# A helical minibinder against ribosomal protein uL29

This site on large ribosomal subunit protein uL29 posed a problem of mixed chemistry. Its helices displayed aromatic rings among lysines, arginines and acidic side chains, so a binder had to cover greasy surface while accommodating the charges around it.

The target sequence: MAVGVSPGELRELTDEELAERLRESKEELFNLRFQMATGQLNNNRRLRTVRQEIARIYTVLRERELGLATGPDGKES

The starting 80-residue minibinder: PSLPDYIKEDIKYAKEFYLKFKKEYIASVKEKLKGASGKEKKEIIKYAKRVLKMMKSTALEFVQADIKIIKLLKEDAANQ

Co-folded model of the target and the binder:
Amino acid sequence: MAVGVSPGELRELTDEELAERLRESKEELFNLRFQMATGQLNNNRRLRTVRQEIARIYTVLRERELGLATGPDGKES
Amino acid sequence: PSLPDYIKEDIKYAKEFYLKFKKEYIASVKEKLKGASGKEKKEIIKYAKRVLKMMKSTALEFVQADIKIIKLLKEDAANQ
């Protein structure tokens, strides 16, 4: 249960929702790294999952800006 | 707002988030120091500096990733 949202689910989000999700994921990653740095967390599994989600969000955002994909509004022809 | 605008805001947010963390963490370290001996204080400060360096590096990684995306979007638009 430690895997992040799939790329297909991310593509259903608006640009604003993706940007908010990116911020939330970065906050989580930041907190996880702090927990590791202070010895409160020894398991890297969630850390890796959150890093992968951040990368996927960036990929979707880049695709939309370049016109390679559409958001949920469905205006790409 | 455009995607570049959202990314620029993320850069600002990441910097502000780190500064808030740093302020709060330093305050917590100061509390630890109140009960510590001279040797303990030195180790607490050394440890705290290491943690702050790691967390600053994390915030910088976030900003650098955002800058890279903005740069790639500009390059792709100019070259295509």

All structures, and all verdicts on whether an edit helped, hurt or left binding unchanged, were computed rather than measured. Each step made one edit to the baseline, the best binder design up to that point.

## The second helix and the target's basic side chains

The first step put methionine in place of Ile69, which rested against the target's Tyr58. The variant was predicted to bind better and became the baseline. Methionine kept that contact and also reached the target's Arg62, probably because its longer, flexible chain could span both.

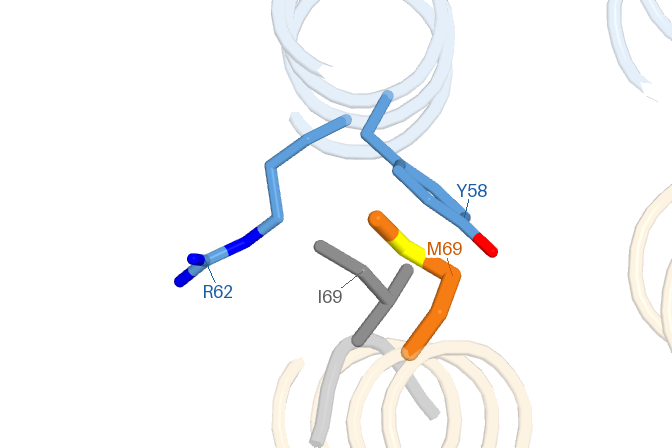
Methionine (orange) in place of Ile69 (gray), with the target's Tyr58 and Arg62 in blue. Only one of the repeated predictions is pictured each time, with dashes for its possible hydrogen bonds; the discussion ignores those that don't recur across predictions.

Next came tyrosine in place of Glu61, the salt-bridge partner of the target's Arg33. This design was expected to be a far weaker binder. It could not be placed reliably on the target, leaving no contacts to interpret.

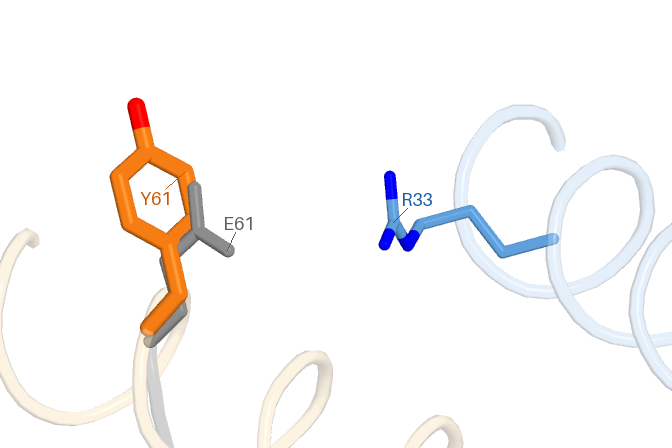
Tyrosine in place of Glu61, beside the target's Arg33.

Methionine was tried in place of Phe62, which lay against the target's Lys26, Leu29 and Phe30. The prediction was for worse binding. All three contacts survived, as did a backbone hydrogen bond to that lysine, so the ring's flat, rigid shape may have been what mattered.

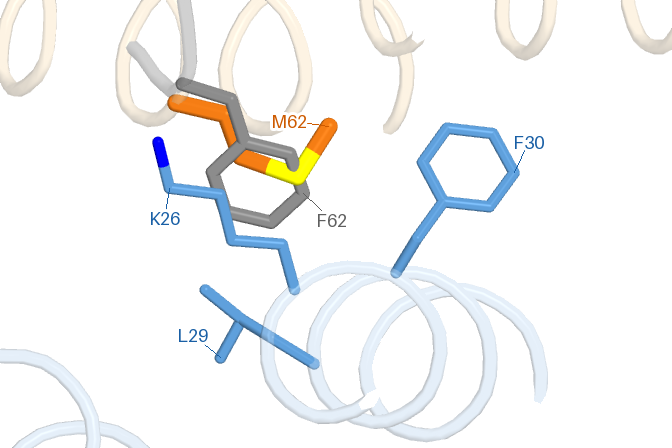
Methionine in place of Phe62, with the target's Lys26, Leu29 and Phe30.

The binder's Thr58 touched the target's Phe30 and Arg33, hydrogen-bonding to the latter. With aspartate in its place, the design was predicted to bind far worse. Aspartate formed salt bridges with the target's Arg33 and Arg51, but the binder's Val51 lost the target's Phe34. Burying a carboxylate beside a phenyl ring probably cost more than the ion pairs repaid.

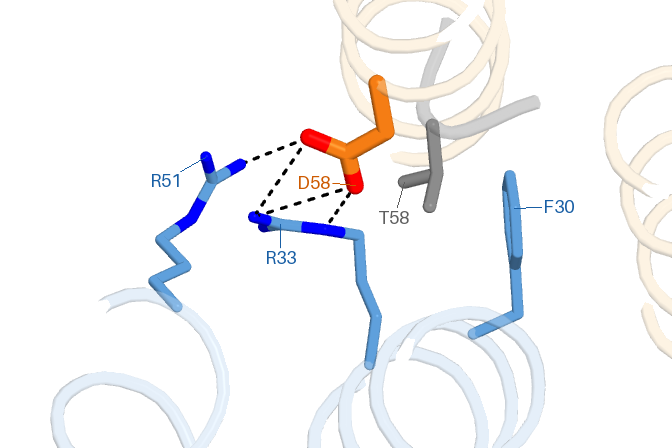
Aspartate in place of Thr58, with the target's Phe30, Arg33 and Arg51.

Aspartate then went in place of Leu72, which leaned on the target's Arg62. A much weaker binder was expected, and no trustworthy complex emerged. Perhaps the arginine's hydrocarbon stem needed a nonpolar neighbor, or aspartate destabilized the binder's helix.

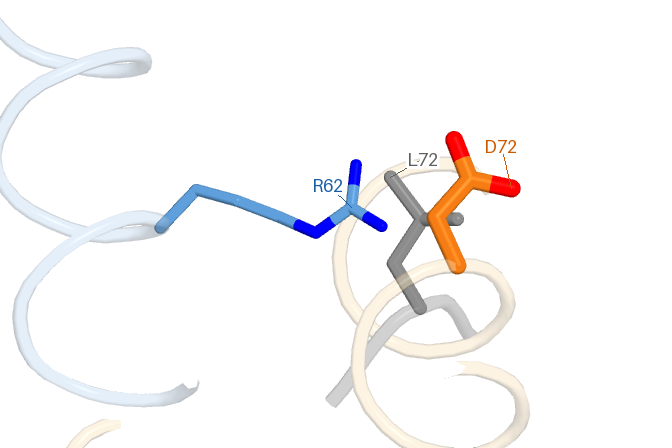
Aspartate in place of Leu72, overlaid on the baseline's pose beside the target's Arg62.

## The central aromatic patch and its rim

On the first helix, isoleucine went in place of Phe21, whose ring met the target's Phe30 and Phe34. Predicted binding was far worse. The binding geometry was uncertain, but a shorter, branched side chain plausibly could not bridge the two rings.

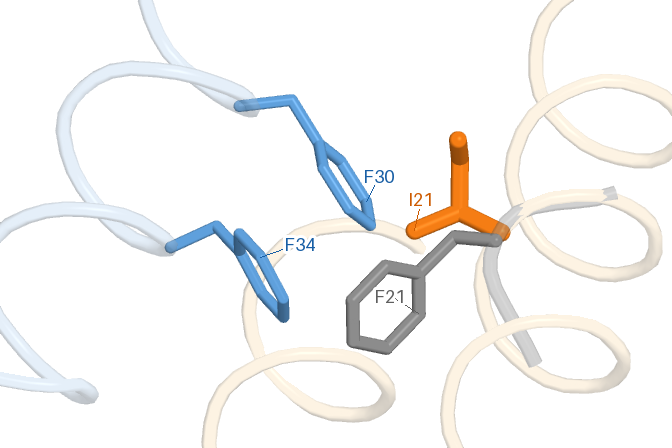
Isoleucine in place of Phe21, with the target's Phe30 and Phe34.

Another step put tryptophan in place of Phe62, the ring against the target's Lys26, Leu29 and Phe30. This variant was expected to be a stronger binder and became the baseline, retaining Met69. The indole lay against the target's Lys26 and Glu27, while the binder's Leu3 and Val51 gained the target's Asp15 and Thr38, respectively.

The binder's Asp10 and Asp66 lost their salt bridges to the target's Lys26, and its Thr58 lost the hydrogen bond to the target's Arg33. Taken with the methionine result, this suggested that a broad aromatic face here outweighed those losses.

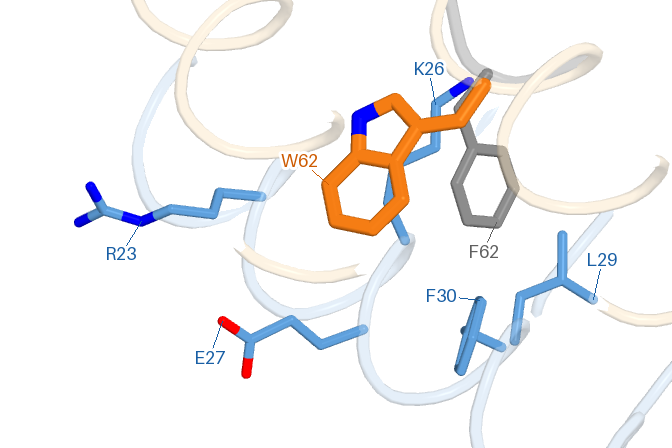
Tryptophan in place of Phe62, among the target's Arg23, Lys26, Glu27, Leu29 and Phe30.

Aspartate in place of Glu61 shortened the acid paired with the target's Arg33. The design was predicted to bind about equally well, and the baseline kept glutamate. Aspartate made no persistent target contact, implying that this salt bridge was dispensable.

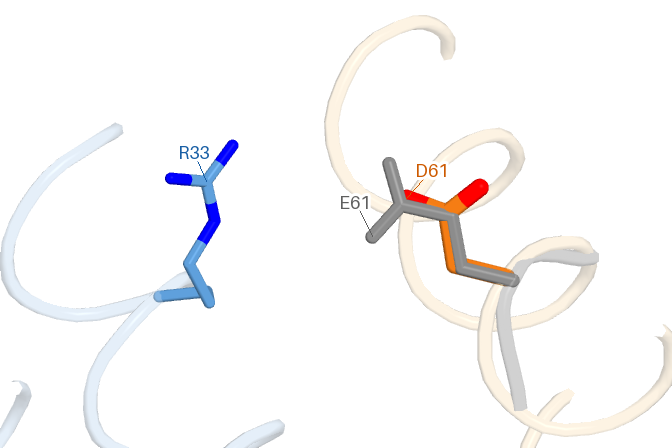
Aspartate in place of Glu61, near the target's Arg33.

Tyrosine in place of Glu61 was then tried with Trp62 in the binder, again removing the partner of the target's Arg33. It was predicted to bind worse. Like aspartate, tyrosine found no lasting partner, so the difference may have lain in its bulk or in the loss of negative charge near a basic surface.

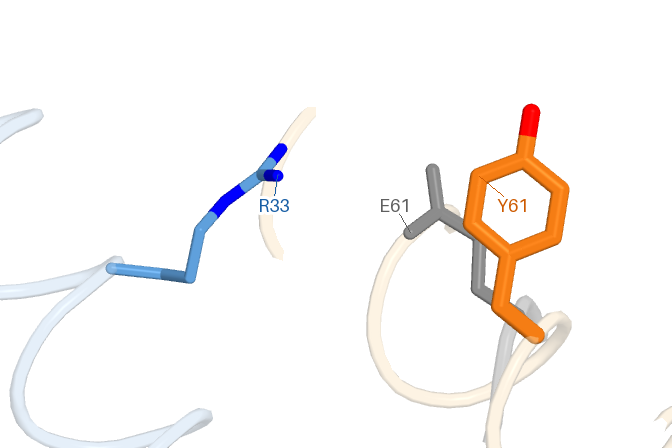
Tyrosine in place of Glu61, shown with the target's Arg33.

The binder's Tyr25 sat against the target's Phe34, and isoleucine was put in its place. The result was expected to be a far weaker binder. Isoleucine only grazed that ring, and the binder's Val51 lost the target's Thr38. Salt bridges gained elsewhere apparently could not make up for the poorer packing.

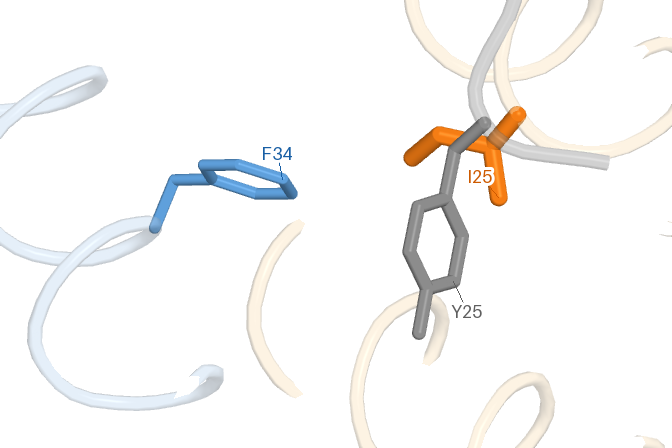
Isoleucine in place of Tyr25, beside the target's Phe34.

## Around the target's Arg23 and Lys26

Leucine went in place of Asp10, which only brushed the target's Leu22 and Arg23. The variant was predicted to bind much worse. Leucine actually made fuller contact with both, so packing did not explain the result. Removing an acid near the target's Arg23 and Lys26 may have been the cost.

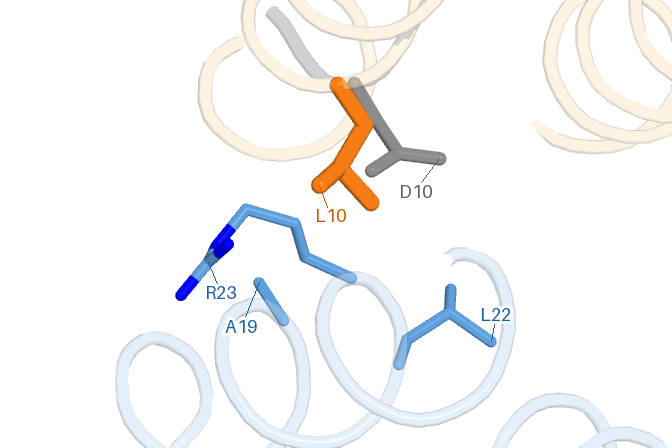
Leucine in place of Asp10, with the target's Ala19, Leu22 and Arg23.

Leucine was also tried in place of Tyr13, which lay across the target's Arg23 and Glu27 and hydrogen-bonded to the glutamate. Far weaker binding was expected. Only the arginine contact remained, suggesting that tyrosine's reach and hydroxyl suited this charged pair.

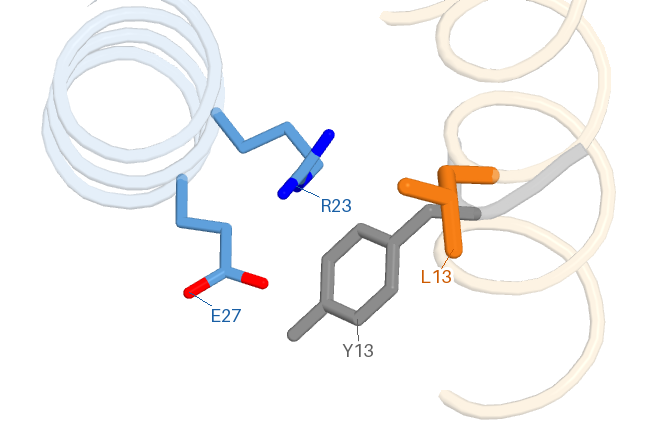
Leucine in place of Tyr13, with the target's Arg23 and Glu27.

Valine in place of Asp10 revisited the light contact with the target's Leu22 and Arg23. This design was predicted to bind far worse, with no dependable placement on the target. Both nonpolar replacements had fared badly, consistent with a preference for an acid here.

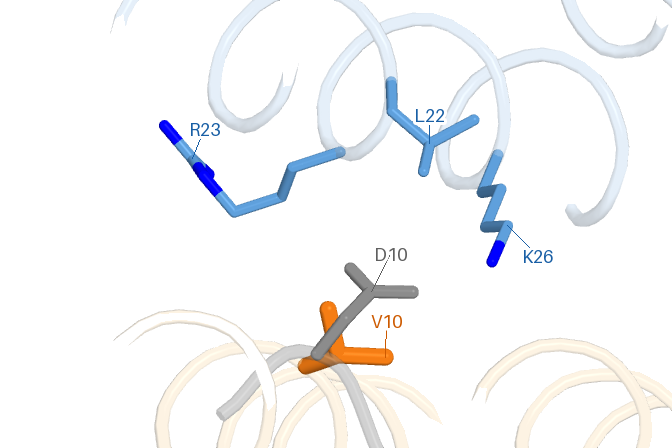
Valine in place of Asp10, with the target's Leu22, Arg23 and Lys26.

On the second helix, methionine went in place of Asp66, which hydrogen-bonded to the target's Tyr58. The prediction was for a much weaker binder. Methionine touched the ring without that bond, and the binder's Leu3 and Leu72 lost the target's Asp15 and Arg62, respectively. The carboxylate may have helped hold the helices in register.

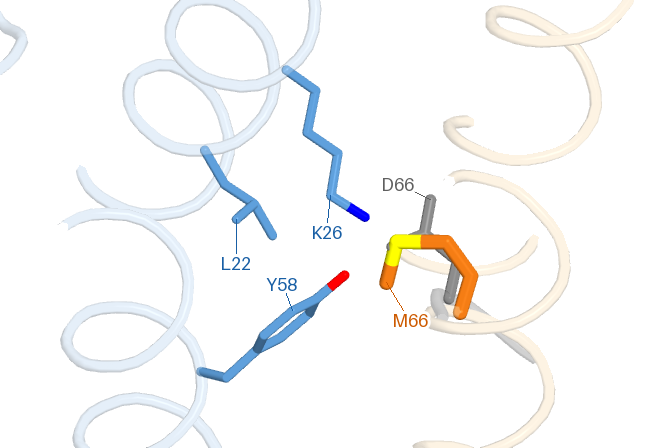
Methionine in place of Asp66, with the target's Leu22, Lys26 and Tyr58.

## The middle and tip of the first helix

Serine in place of Tyr18 removed a ring that contacted the target's Phe30. The design was predicted to bind far worse. Serine still touched that phenylalanine, but presumably covered much less of it.

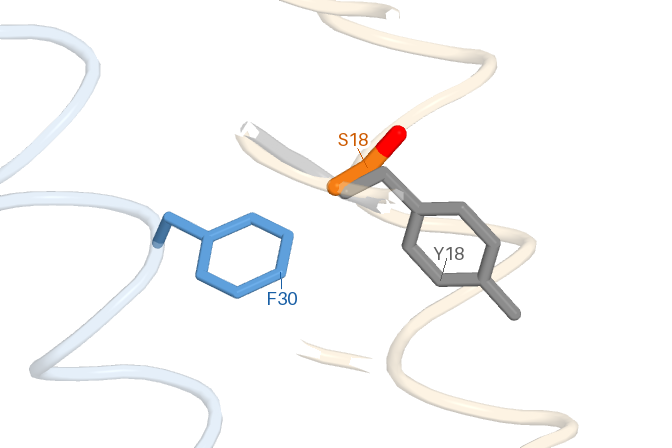
Serine in place of Tyr18, beside the target's Phe30.

Arginine went in place of Leu3, which nestled among the target's Asp15, Leu61, Arg64 and Glu65. This variant was expected to be a stronger binder, and the edit was kept. Arginine preserved those contacts, formed salt bridges with both acids, reached the target's Glu76 and hydrogen-bonded to the backbone of its Lys75. Its stem probably stood in for leucine while its charged tip complemented the acidic surroundings. Elsewhere, the binder's Asp66 regained the target's Lys26, and the binder's Asp76 and Ala77 met the target's Glu65.

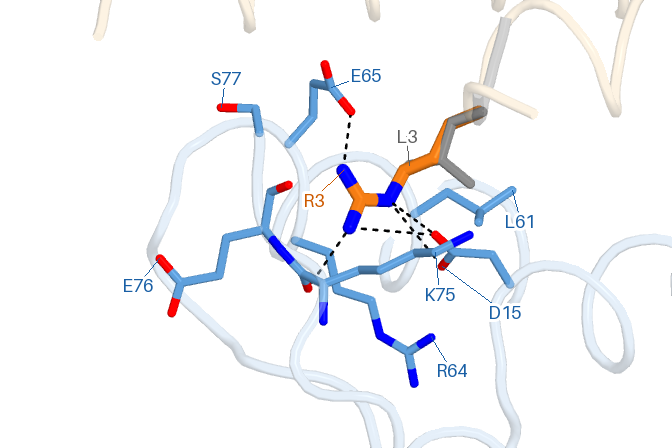
Arginine in place of Leu3, with target residues including Asp15, Leu61, Glu65, Lys75 and Glu76.

## The interface as a whole

The best design combined arginine in place of Leu3, tryptophan in place of Phe62 and methionine in place of Ile69. It was predicted to bind far better than the starting design.

Its sequence: PSRPDYIKEDIKYAKEFYLKFKKEYIASVKEKLKGASGKEKKEIIKYAKRVLKMMKSTALEWVQADIKMIKLLKEDAANQ

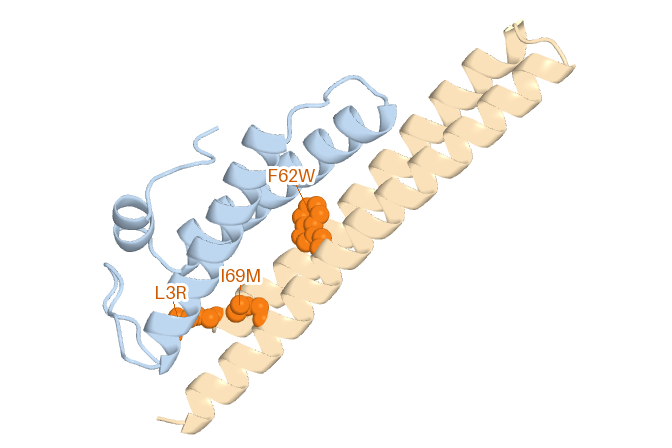
The final complex, with the target pale blue, the binder pale orange and side chains that differ from the start as orange spheres.

The predictions favored an aromatic center, with the binder's Tyr18, Phe21 and Tyr25 covering the target's Phe30 and Phe34, and the binder's Tyr13 and Trp62 lying along the target's Arg23, Lys26 and Glu27. Every smaller, nonaromatic replacement tried at these positions was predicted to bind worse. Around that center, they favored nonpolar chains at binder positions 69 and 72, near the target's Arg62, and arginine at binder position 3, between the target's Asp15 and Glu65.

Acids were preferred at binder positions 10, 61 and 66, with either length serving at 61. The edits to avoid were hydrophobic or aromatic replacements of those acids, and aspartate in place of the binder's Thr58 or Leu72, even with a target arginine close by.